# Reading a nanobody interface, one mutation at a time

## The starting design and how it sits

The target is a bacterial WGR domain-containing protein, and the binder is a nanobody: a single antibody domain that reaches its target mostly through three loops, CDR1, CDR2 and CDR3. Residues are numbered straight along each chain as shown, not by an antibody scheme.

Target sequence: MDFEQAPDSFGYIVFDRTDREADARRFYMIAWQSTLLDDGAVVRVFGRKGRWKRIITTPYPSLQAAWPLIRATVKTRLRHQYRIVESG

Starting nanobody: QVQLVESGGGLVRPGGSLRLSCAASGSKSIYLDMGWYRQAPGKQRELVARINIVRWPDYADSVKGRFTISRDNAKNAVYLQMNSLKPEDTAVYYCNAETLYGGLVDYWGQGTQVTVSS

Backbone model:
């Protein structure tokens, strides 16, 4: 399968979801953190308003290898009514 | 590397206002939480206000209703509007940024003095 649909570079996308109850607000960020070589990690940071956040780091040999996870994550967040509030 | 530069400190009478600014410069980084801590002589450094990447603020109880934190993600800057200042607010105020740079890394500014006195 050709990964040419992966972009040459990817920074991050930040999502939020605001429910009518203020204490149900959530955020989610997905980022690509590369080394000087092609390898790197997908970093996912997410949490709920007020207290907690969680960070999950998953190594990949390249952005192309990581792209299916990144694409699926973006689609899932949008399907669950998160909105994009920042990207870079 | 990231450098944080604070400005806006000074001497003000009780009831007055100041606005602190902090700008991040250096290598491209992602800034998660940014905020302000303060330390008075002989006391431990304490959280004043913190704001996450989606601009949700959190405040120490002692400053709620008087201080407002905000951030400008395009400029990688964080601001603290301090109203109704009291002598108890006198301290060195430090900017902090939690960043992603190969891992989770905290950066601190050098601090700016705020003095509230008659």

Everything below is computed, not measured: a structure prediction model supplies the poses, and each mutation's effect comes from comparing how it scores the interfaces. Whether any of these nanobodies really binds is unknown.

In the starting pose, the nanobody lies across the target's strands. Binder residues Ile30 and Leu32 in CDR1 cover target residues Tyr12, Met29 and Val45. CDR3 adds Leu100 against Gln33 and Val43, and Leu104 against Ile55. Two binder acids, Asp33 and Glu98, form salt bridges with the target's Lys53. In CDR2, Ile53 meets Val14, Val54 meets Phe27, and Trp56 spreads over Arg25, Arg26, Phe27 and Lys49. Framework residue Asn73 hydrogen-bonds to Glu86.

Each mutant is built on the running best, the strongest predicted design so far, and replaces it only if it is predicted to do better.

## CDR3 and its neighbours in CDR1 and CDR2

Start with Gly103→Asp, in CDR3. The glycine has no steady contact with the target. I'm tempted to drop this mutation from the panel; would that mean missing a better binder? No, it is predicted to bind about the same, and the starting design remains the running best. The aspartate finds no steady target contact either, so the new charge probably sits where the target hardly feels it.

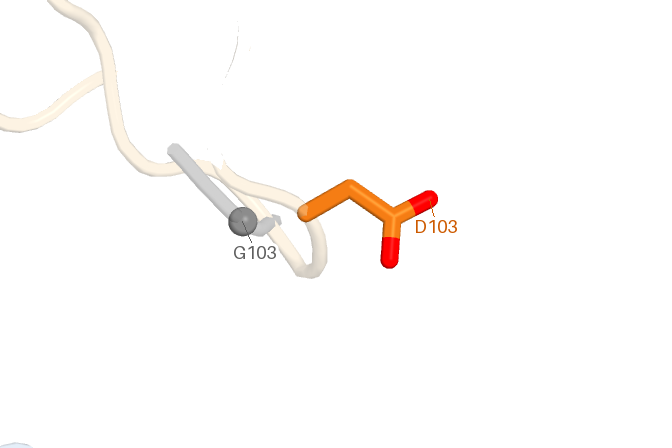
Gly103→Asp in close-up, with the old side chain in gray and the new one in orange; no target residue, which would be blue, is close enough to be drawn. Only one of the repeated predictions is pictured each time, with dashes for its possible hydrogen bonds; the text follows the consensus of the predictions, so the two can differ.

The next mutant combines Asp33→Gly in CDR1 with Leu100→Gln and Gly102→Ala in CDR3. Asp33 holds the salt bridge to target Lys53, Leu100 packs against Gln33 and Val43, and Gly102 only grazes Gln33. The verdict on the trio? Detrimental, by prediction, so the starting design stays in place. The model settles on no reliable pose, leaving no new contacts to read. Losing a charge partner for Lys53 and putting a polar side chain beside Val43 are both plausible causes, but they can't be separated here.

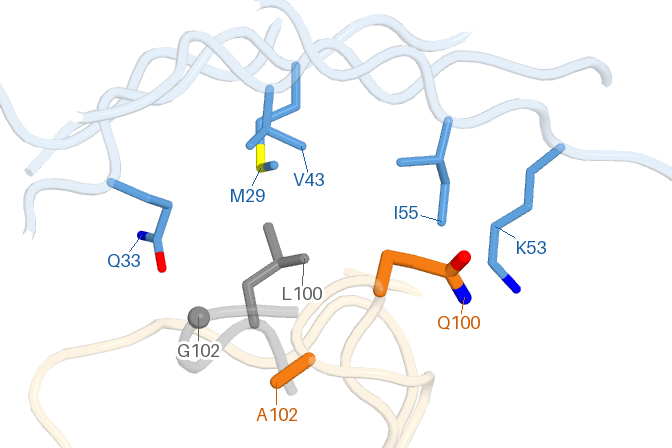
Leu100→Gln and Gly102→Ala laid onto the earlier design's pose, near target residues Met29, Gln33, Val43, Lys53 and Ile55.

Leu100→Gln returns alongside two CDR2 mutations, Val54→Trp and Trp56→Tyr. In the running best, Val54 packs against target Phe27, Trp56 covers Arg25, Arg26, Phe27 and Lys49, and Leu100 sits on Gln33 and Val43. Is this combination a help, a hindrance, or neither for binding the target? A hindrance, and a large one in the model's estimate; the running best is unchanged. Again the pose is too uncertain to interpret. Moving the bulk from position 56 to position 54 may disturb the packing around Phe27, though the polar glutamine could share the blame.

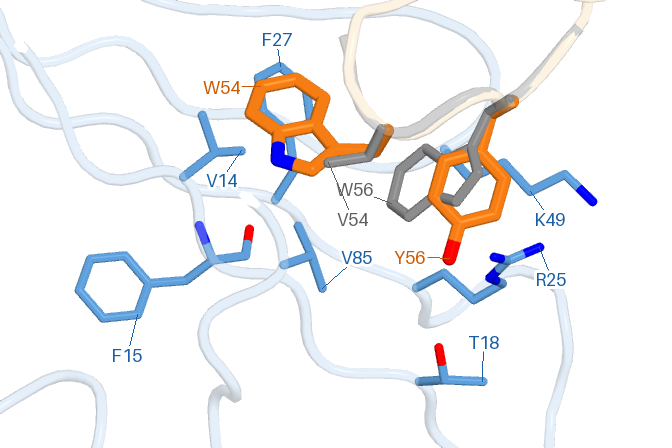
Val54→Trp and Trp56→Tyr laid onto the earlier design's pose, near target residues Val14, Phe15, Thr18, Arg25, Phe27, Lys49 and Val85.

Now a broader set: Leu32→Arg in CDR1, with Leu100→Ile, Gly102→Arg and Leu104→Asn in CDR3. The old leucines pack on Met29 and Val45 (Leu32), Gln33 and Val43 (Leu100), and Ile55 (Leu104), while Gly102 barely reaches Gln33. Does this make a weaker binder? Yes, far weaker as predicted, and the starting design carries on. No dependable pose emerges. A likely reason is that charged and polar side chains replace greasy ones facing a largely apolar patch, but no single mutation can be singled out.

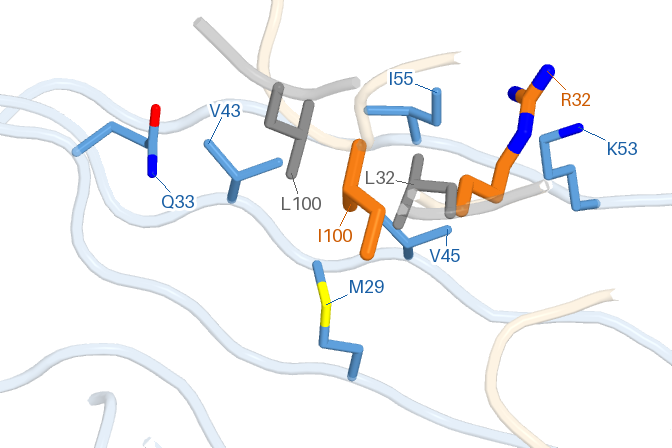
Leu32→Arg and Leu100→Ile laid onto the earlier design's pose, near target residues Met29, Gln33, Val43, Val45, Lys53 and Ile55.

## CDR3 against Gln33, and CDR2 near Phe27

Gly102→Leu changes one CDR3 residue that, as glycine, merely brushes target Gln33. Real talk, is it bad news for binding? No, good news: predicted binding rises, and this mutant becomes the running best. Leu102 packs against Gln33 and Thr35, and its backbone hydrogen-bonds to Gln33. Nearby, Tyr101 gains a hydrogen bond to the backbone of Ser34, while Leu32 lets go of Val45. Since this mutation stands alone, the gain is its own, probably because leucine supplies apolar surface that glycine lacks.

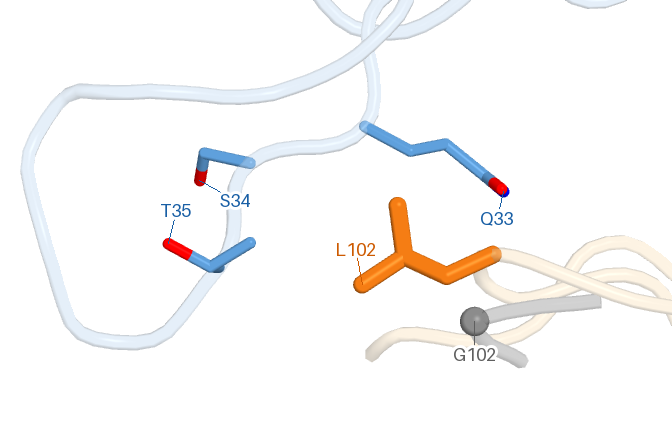
Gly102→Leu in close-up, beside target residues Gln33, Ser34 and Thr35.

With Leu102 in place, the next mutant joins Val54→Ala and Pro57→Thr in CDR2 to Gly103→Asp in CDR3. Val54 packs on target Phe27 and Lys49; Pro57 and Gly103 have no steady contact. Would dropping this set mean missing a better binder? Yes, keep it: it is predicted to bind better, and all three mutations go forward. Ala54 now only skims Val14 and Val85, and Thr57 skims Lys49, while Asp103 still touches nothing steadily. Elsewhere, Ile53 picks up Tyr12 and Tyr101 picks up Gln33, though Leu102 loses its packing on Gln33. Perhaps the smaller alanine lets neighbouring residues settle closer, but the set was never split up.

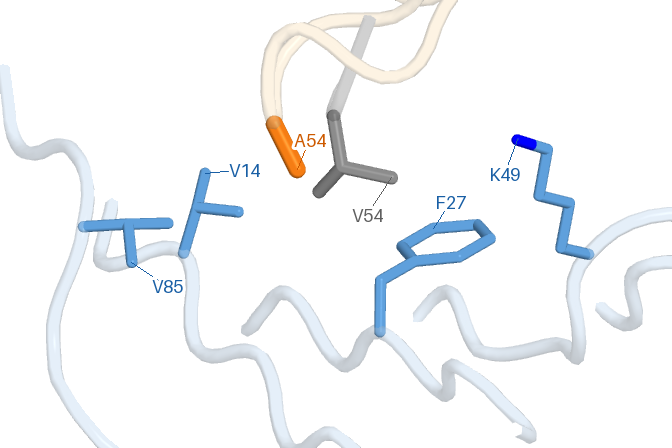
Val54→Ala in close-up, beside target residues Val14, Phe27, Lys49 and Val85.

## The far end of CDR3, and CDR1

Val105→Tyr lies late in CDR3, where valine makes no steady contact with the target. What's the verdict? Neutral, according to the model, and the running best stands. Tyrosine makes no steady contact either, so a larger aromatic side chain seems to matter little here.

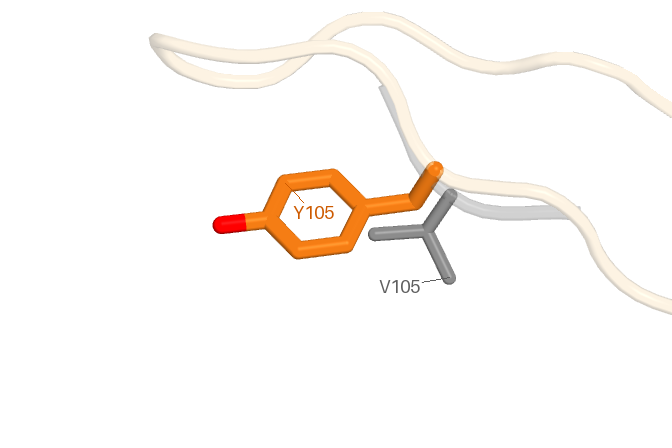
Val105→Tyr in close-up, with no target residue close enough to be drawn.

Met34→Leu, in CDR1, also concerns a residue without steady target contact. Could it be a help, a hindrance, or neither? Neither, really: the predicted change is negligible, and Met34 stays. Leu34 remains out of contact, and exchanging one apolar side chain for another is a mild change in any case.

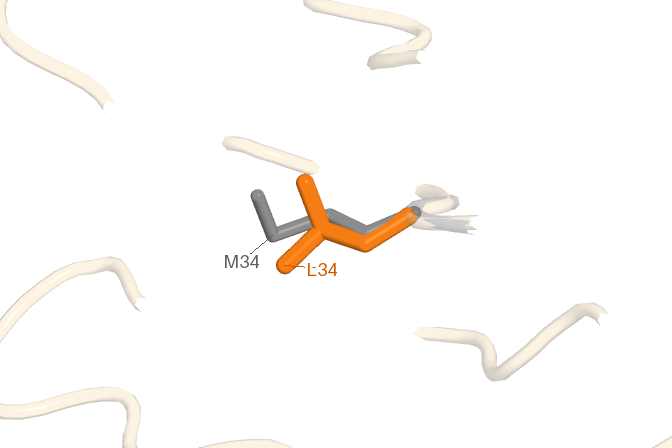
Met34→Leu in close-up, with no target residue close enough to be drawn.

The next mutant touches all three loops: Leu32→Ile, Ala54→Val and Tyr101→Arg. In the running best, Leu32 packs on target Met29 and Val45, Ala54 grazes Val14 and Val85, and Tyr101 both packs on Gln33 and hydrogen-bonds to the backbone of Ser34. Does the trio weaken the binder? Yes, by a wide margin in the prediction, so none of it is kept. Ile32 holds Met29 but trades Val45 for Lys53. Val54 recovers Phe27, yet Ile53 loses Tyr12, and Arg101 only grazes Gln33. The loss of tyrosine's packing and hydrogen bond is a reasonable suspect, though not an isolated one.

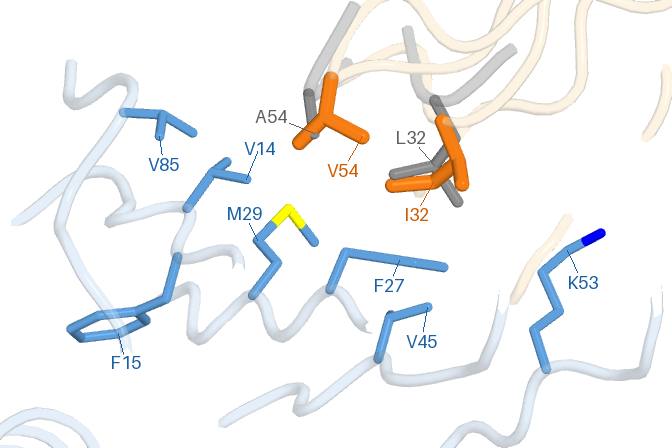
Leu32→Ile and Ala54→Val in close-up, near target residues Val14, Phe15, Phe27, Met29, Val45, Lys53 and Val85.

Three CDR1 mutations, Lys28→Gly, Ser29→Val and Tyr31→Phe, now join Val105→Tyr in CDR3. Only Lys28 comes near the target, brushing Gln33. Is this bad news for binding? No, good news: binding is predicted to improve, and the whole set enters the running best. The contacts don't explain why. Gly28 still just brushes Gln33, and the other new residues touch nothing steadily. Val105→Tyr did nothing noticeable alone on this same background, so the gain presumably comes from the CDR1 changes or from the combination.

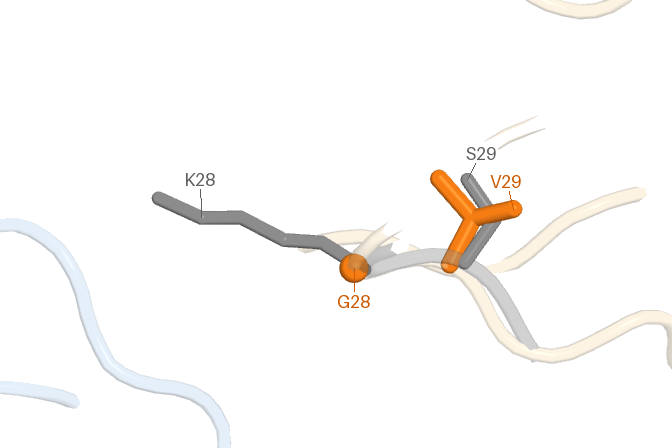
Lys28→Gly and Ser29→Val in close-up, with no target residue close enough to be drawn.

What about Gly28→Lys, which restores the original lysine, together with Ala54→Val and Tyr101→Arg? Gly28 and Ala54 make only glancing contacts, with Gln33 and with Val14 and Val85 respectively, while Tyr101 packs on Gln33 and hydrogen-bonds to Ser34's backbone. I'm tempted to drop the trio, and the model agrees: predicted binding declines sharply, and the running best holds. There is no trustworthy pose to inspect. Arginine is again a poor stand-in for an aromatic side chain that packs and hydrogen-bonds, which may contribute, but its partners are also in play.

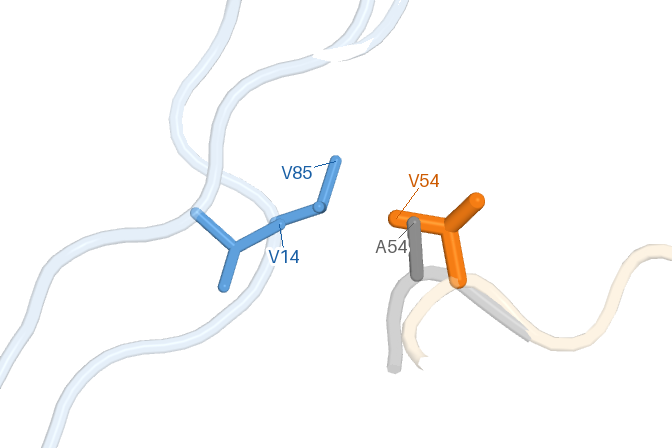
Ala54→Val in close-up, beside target residues Val14 and Val85.

## CDR3 across the target's strands

A mutant centred on CDR3 brings Leu100→Met, Leu102→Ser and Leu104→Tyr, plus Asp33→Glu in CDR1. Asp33 pairs with target Lys53. Leu100 packs on Val43 and Val45, with a backbone hydrogen bond to Gln33; Leu102 packs on Thr35, with backbone hydrogen bonds to Gln33 and Thr57; Leu104 packs on Ile55. The verdict? Detrimental, and heavily so by prediction; all four old residues stay. Met100 still packs, on Met29, Ala31, Gln33 and Val43, but Glu33, Ser102 and Tyr104 lose steady contact, and Tyr101 drops its bond to Ser34. Glutamate keeps the negative charge yet not the salt bridge, suggesting that side-chain length matters at position 33.

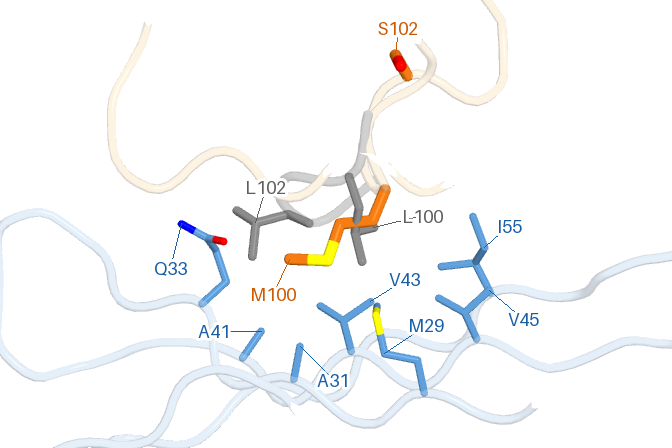
Leu100→Met and Leu102→Ser in close-up, near target residues Met29, Ala31, Gln33, Ala41, Val43, Val45 and Ile55.

Next come Asn52→Ile and Trp56→Met in CDR2, with Leu100→His and Tyr101→Asn in CDR3. Asn52 has no steady contact. Trp56 covers Asp16, Arg25, Arg26, Phe27 and Lys49, Leu100 packs on Val43 and Val45 and bonds to Gln33 through its backbone, and Tyr101 serves Gln33 and Ser34. A help, a hindrance, or neither? A severe hindrance, the model predicts, and nothing is adopted. The pose is unreliable. Two aromatic side chains vanish at once, and a more polar one replaces Leu100, so lost packing is the likely theme, with no single culprit.

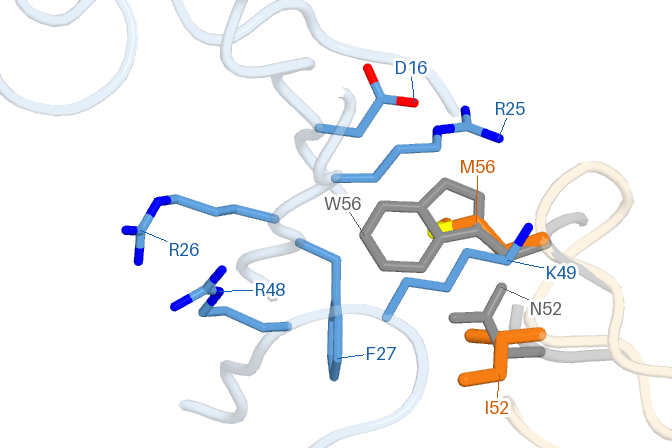
Asn52→Ile and Trp56→Met laid onto the earlier design's pose, near target residues Asp16, Arg25, Arg26, Phe27, Arg48 and Lys49.

Leu102→Glu puts an acid where leucine packs on target Thr35 and makes backbone hydrogen bonds to Gln33 and Thr57. Does this single mutation make a weaker binder? Yes, much weaker in the prediction, and Leu102 stays. Glu102 only grazes Gln33. Gly28 gains a backbone hydrogen bond to Gln33, but Ile30 loses Tyr12 and Tyr101 loses Ser34. The charged side chain probably cannot replace leucine's apolar packing, and here the harm belongs to this mutation alone.

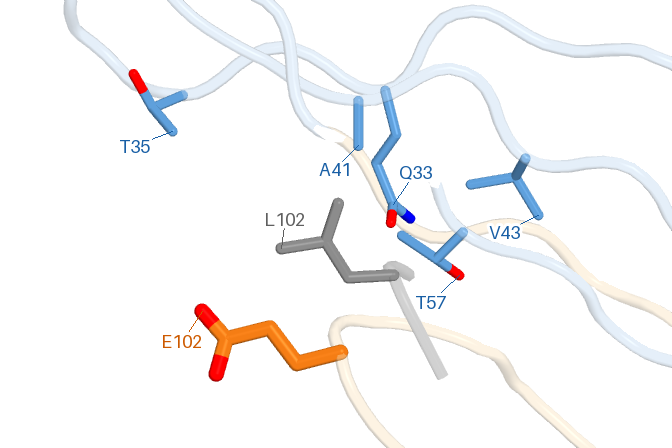
Leu102→Glu in close-up, near target residues Gln33, Thr35, Ala41, Val43 and Thr57.

## CDR1 and the residues that work alongside it

Ile30→Leu in CDR1 now travels with Arg55→Lys in CDR2 and Tyr101→Ala in CDR3. Ile30 packs on target Tyr12 and Met29, Arg55 forms a salt bridge with Glu86, and Tyr101 packs on Gln33 and bonds to Ser34's backbone. Is it bad news? Yes, predicted binding suffers badly, and the running best is untouched. Lys55 keeps the salt bridge, as its positive charge would suggest. Leu30, though, moves to Ala31, Gln33 and Val43, Ala101 barely meets Gln33, and Asn73 loses Glu86. Alanine's missing aromatic ring and hydroxyl may account for part of the loss.

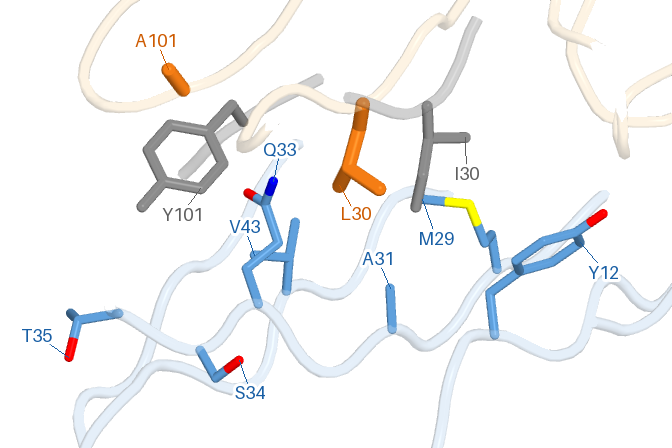
Ile30→Leu and Tyr101→Ala in close-up, near target residues Tyr12, Met29, Ala31, Gln33, Ser34, Thr35 and Val43.

Would dropping Ile30→Val, at that same CDR1 position, mean missing a better binder? No, it is predicted to bind about the same, so Ile30 remains. Valine packs on Tyr12 and Met29 just as isoleucine does, and their similar shape and polarity probably explain the tie.

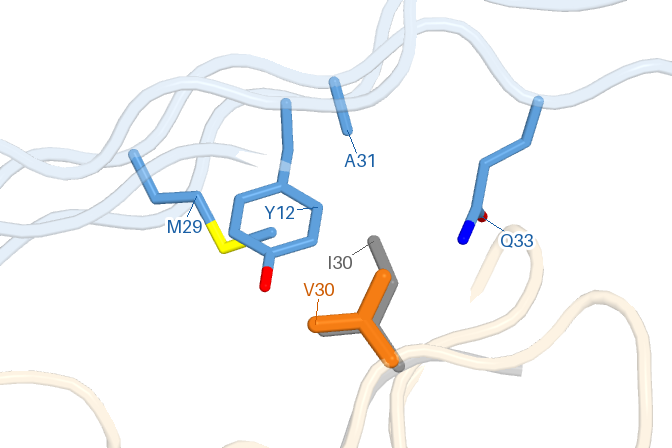
Ile30→Val in close-up, near target residues Tyr12, Met29, Ala31 and Gln33.

Ile30→Leu reappears with Asn52→Asp in CDR2 and Glu98→Pro and Tyr101→His in CDR3. Besides Ile30's packing on Tyr12 and Met29, this puts Glu98's salt bridge to Lys53 and Tyr101's contacts with Gln33 and Ser34 at stake; Asn52 touches nothing steadily. The verdict? Detrimental by a large predicted margin, so no change is kept. The whole pose shifts: Leu30 keeps Tyr12 and gains a backbone hydrogen bond to Gln33, Asp52 skims Lys53, Pro98 touches nothing steadily, and His101 grazes Gln33, Ala41 and Thr57. Ala54 gains Phe27, but Trp56 loses it along with Arg25 and Arg26. Proline cannot supply glutamate's charge, one probable cause among several.

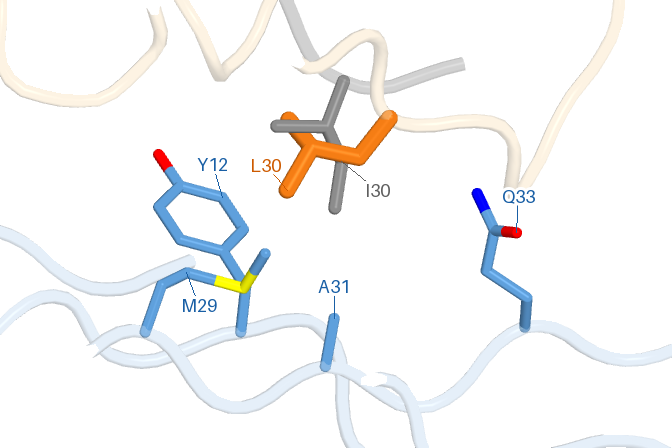
Ile30→Leu in close-up, near target residues Tyr12, Met29, Ala31 and Gln33.

How about Ala54→Val and Arg55→Ser in CDR2 with Leu102→Tyr in CDR3? Ala54 grazes Val14 and Val85, Arg55 holds Glu86, and Leu102 packs on Thr35 and bonds to Gln33 and Thr57 through its backbone. It's a hindrance, and a big one in the model's view; the running best survives. Tyr102 is busy: it keeps those backbone bonds, adds side-chain hydrogen bonds to the backbone of Gln33, Ser34 and Thr35, and packs on Gln33 and Ala41. But Tyr101 loses Gln33 and Ser34, and the uncharged Ser55 cannot maintain the salt bridge. Val54 packs on Val85. Local gains don't guarantee a better whole.

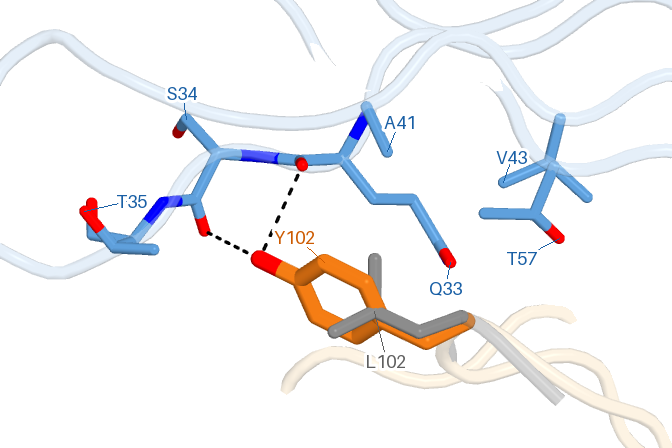
Leu102→Tyr in close-up, near target residues Gln33, Ser34, Thr35, Ala41, Val43 and Thr57.

Finally, does Leu32→Phe, a lone change in CDR1, make this a weaker binder? Leu32 packs on target Met29. Yes, far weaker by prediction, and leucine stays. Phe32 keeps Met29 and even adds Val45, while Tyr101 loses its packing on Gln33. Those contacts only partly explain so large a drop; the bulkier aromatic ring may crowd its surroundings.

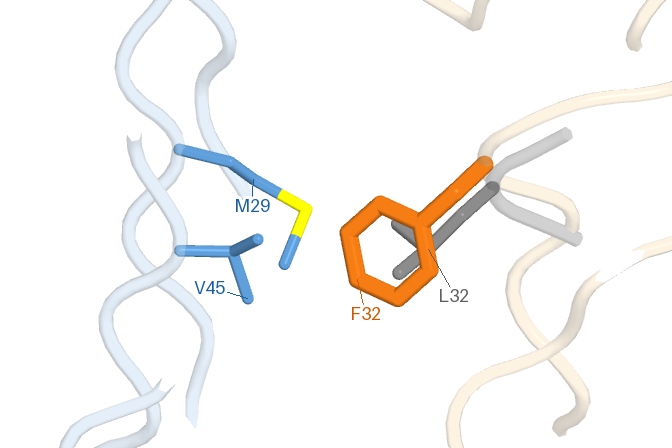
Leu32→Phe in close-up, beside target residues Met29 and Val45.

## The finished design

The overall best is therefore the running best that took in the CDR1 set. It carries Lys28→Gly, Ser29→Val, Tyr31→Phe, Val54→Ala, Pro57→Thr, Gly102→Leu, Gly103→Asp and Val105→Tyr, and is predicted to bind far better than the starting design.

Final nanobody: QVQLVESGGGLVRPGGSLRLSCAASGSGVIFLDMGWYRQAPGKQRELVARINIARWTDYADSVKGRFTISRDNAKNAVYLQMNSLKPEDTAVYYCNAETLYLDLYDYWGQGTQVTVSS

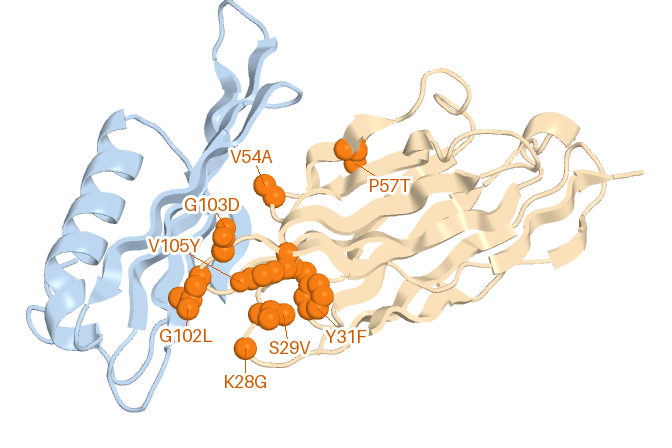
The whole final complex, with the target in pale blue, the binder in pale orange, and the side chains that differ from the start as orange spheres.

## What this target wants from a binder

The predictions favor an apolar CDR3 against the target's strands. Position 102 gives the clearest lesson: leucine helps on its own, glutamate hurts on its own, and the other replacements appear only in losing combinations. Leucines at 100 and 104 also look worth keeping, although their replacements were never tested alone.

In CDR1, position 30 accepts isoleucine or valine against Tyr12 and Met29, while leucine appears only in losing company. Position 32 favors leucine; phenylalanine is costly even by itself.

Charge belongs where the target offers a partner. Asp33 and Glu98 answer Lys53, and a basic residue at 55 answers Glu86. Tyr101 and Trp56 appear to need their aromatic side chains, since every mutant that replaces them fares worse, though always with other changes present. Small Ala54 belongs to a winning set, but its own share is unproven.

Avoid putting charge or strong polarity into the apolar CDR3 contacts, and don't judge a mutation by its new contacts alone. Positions 34, 103 and 105 tolerated their single changes, making them quieter places to vary.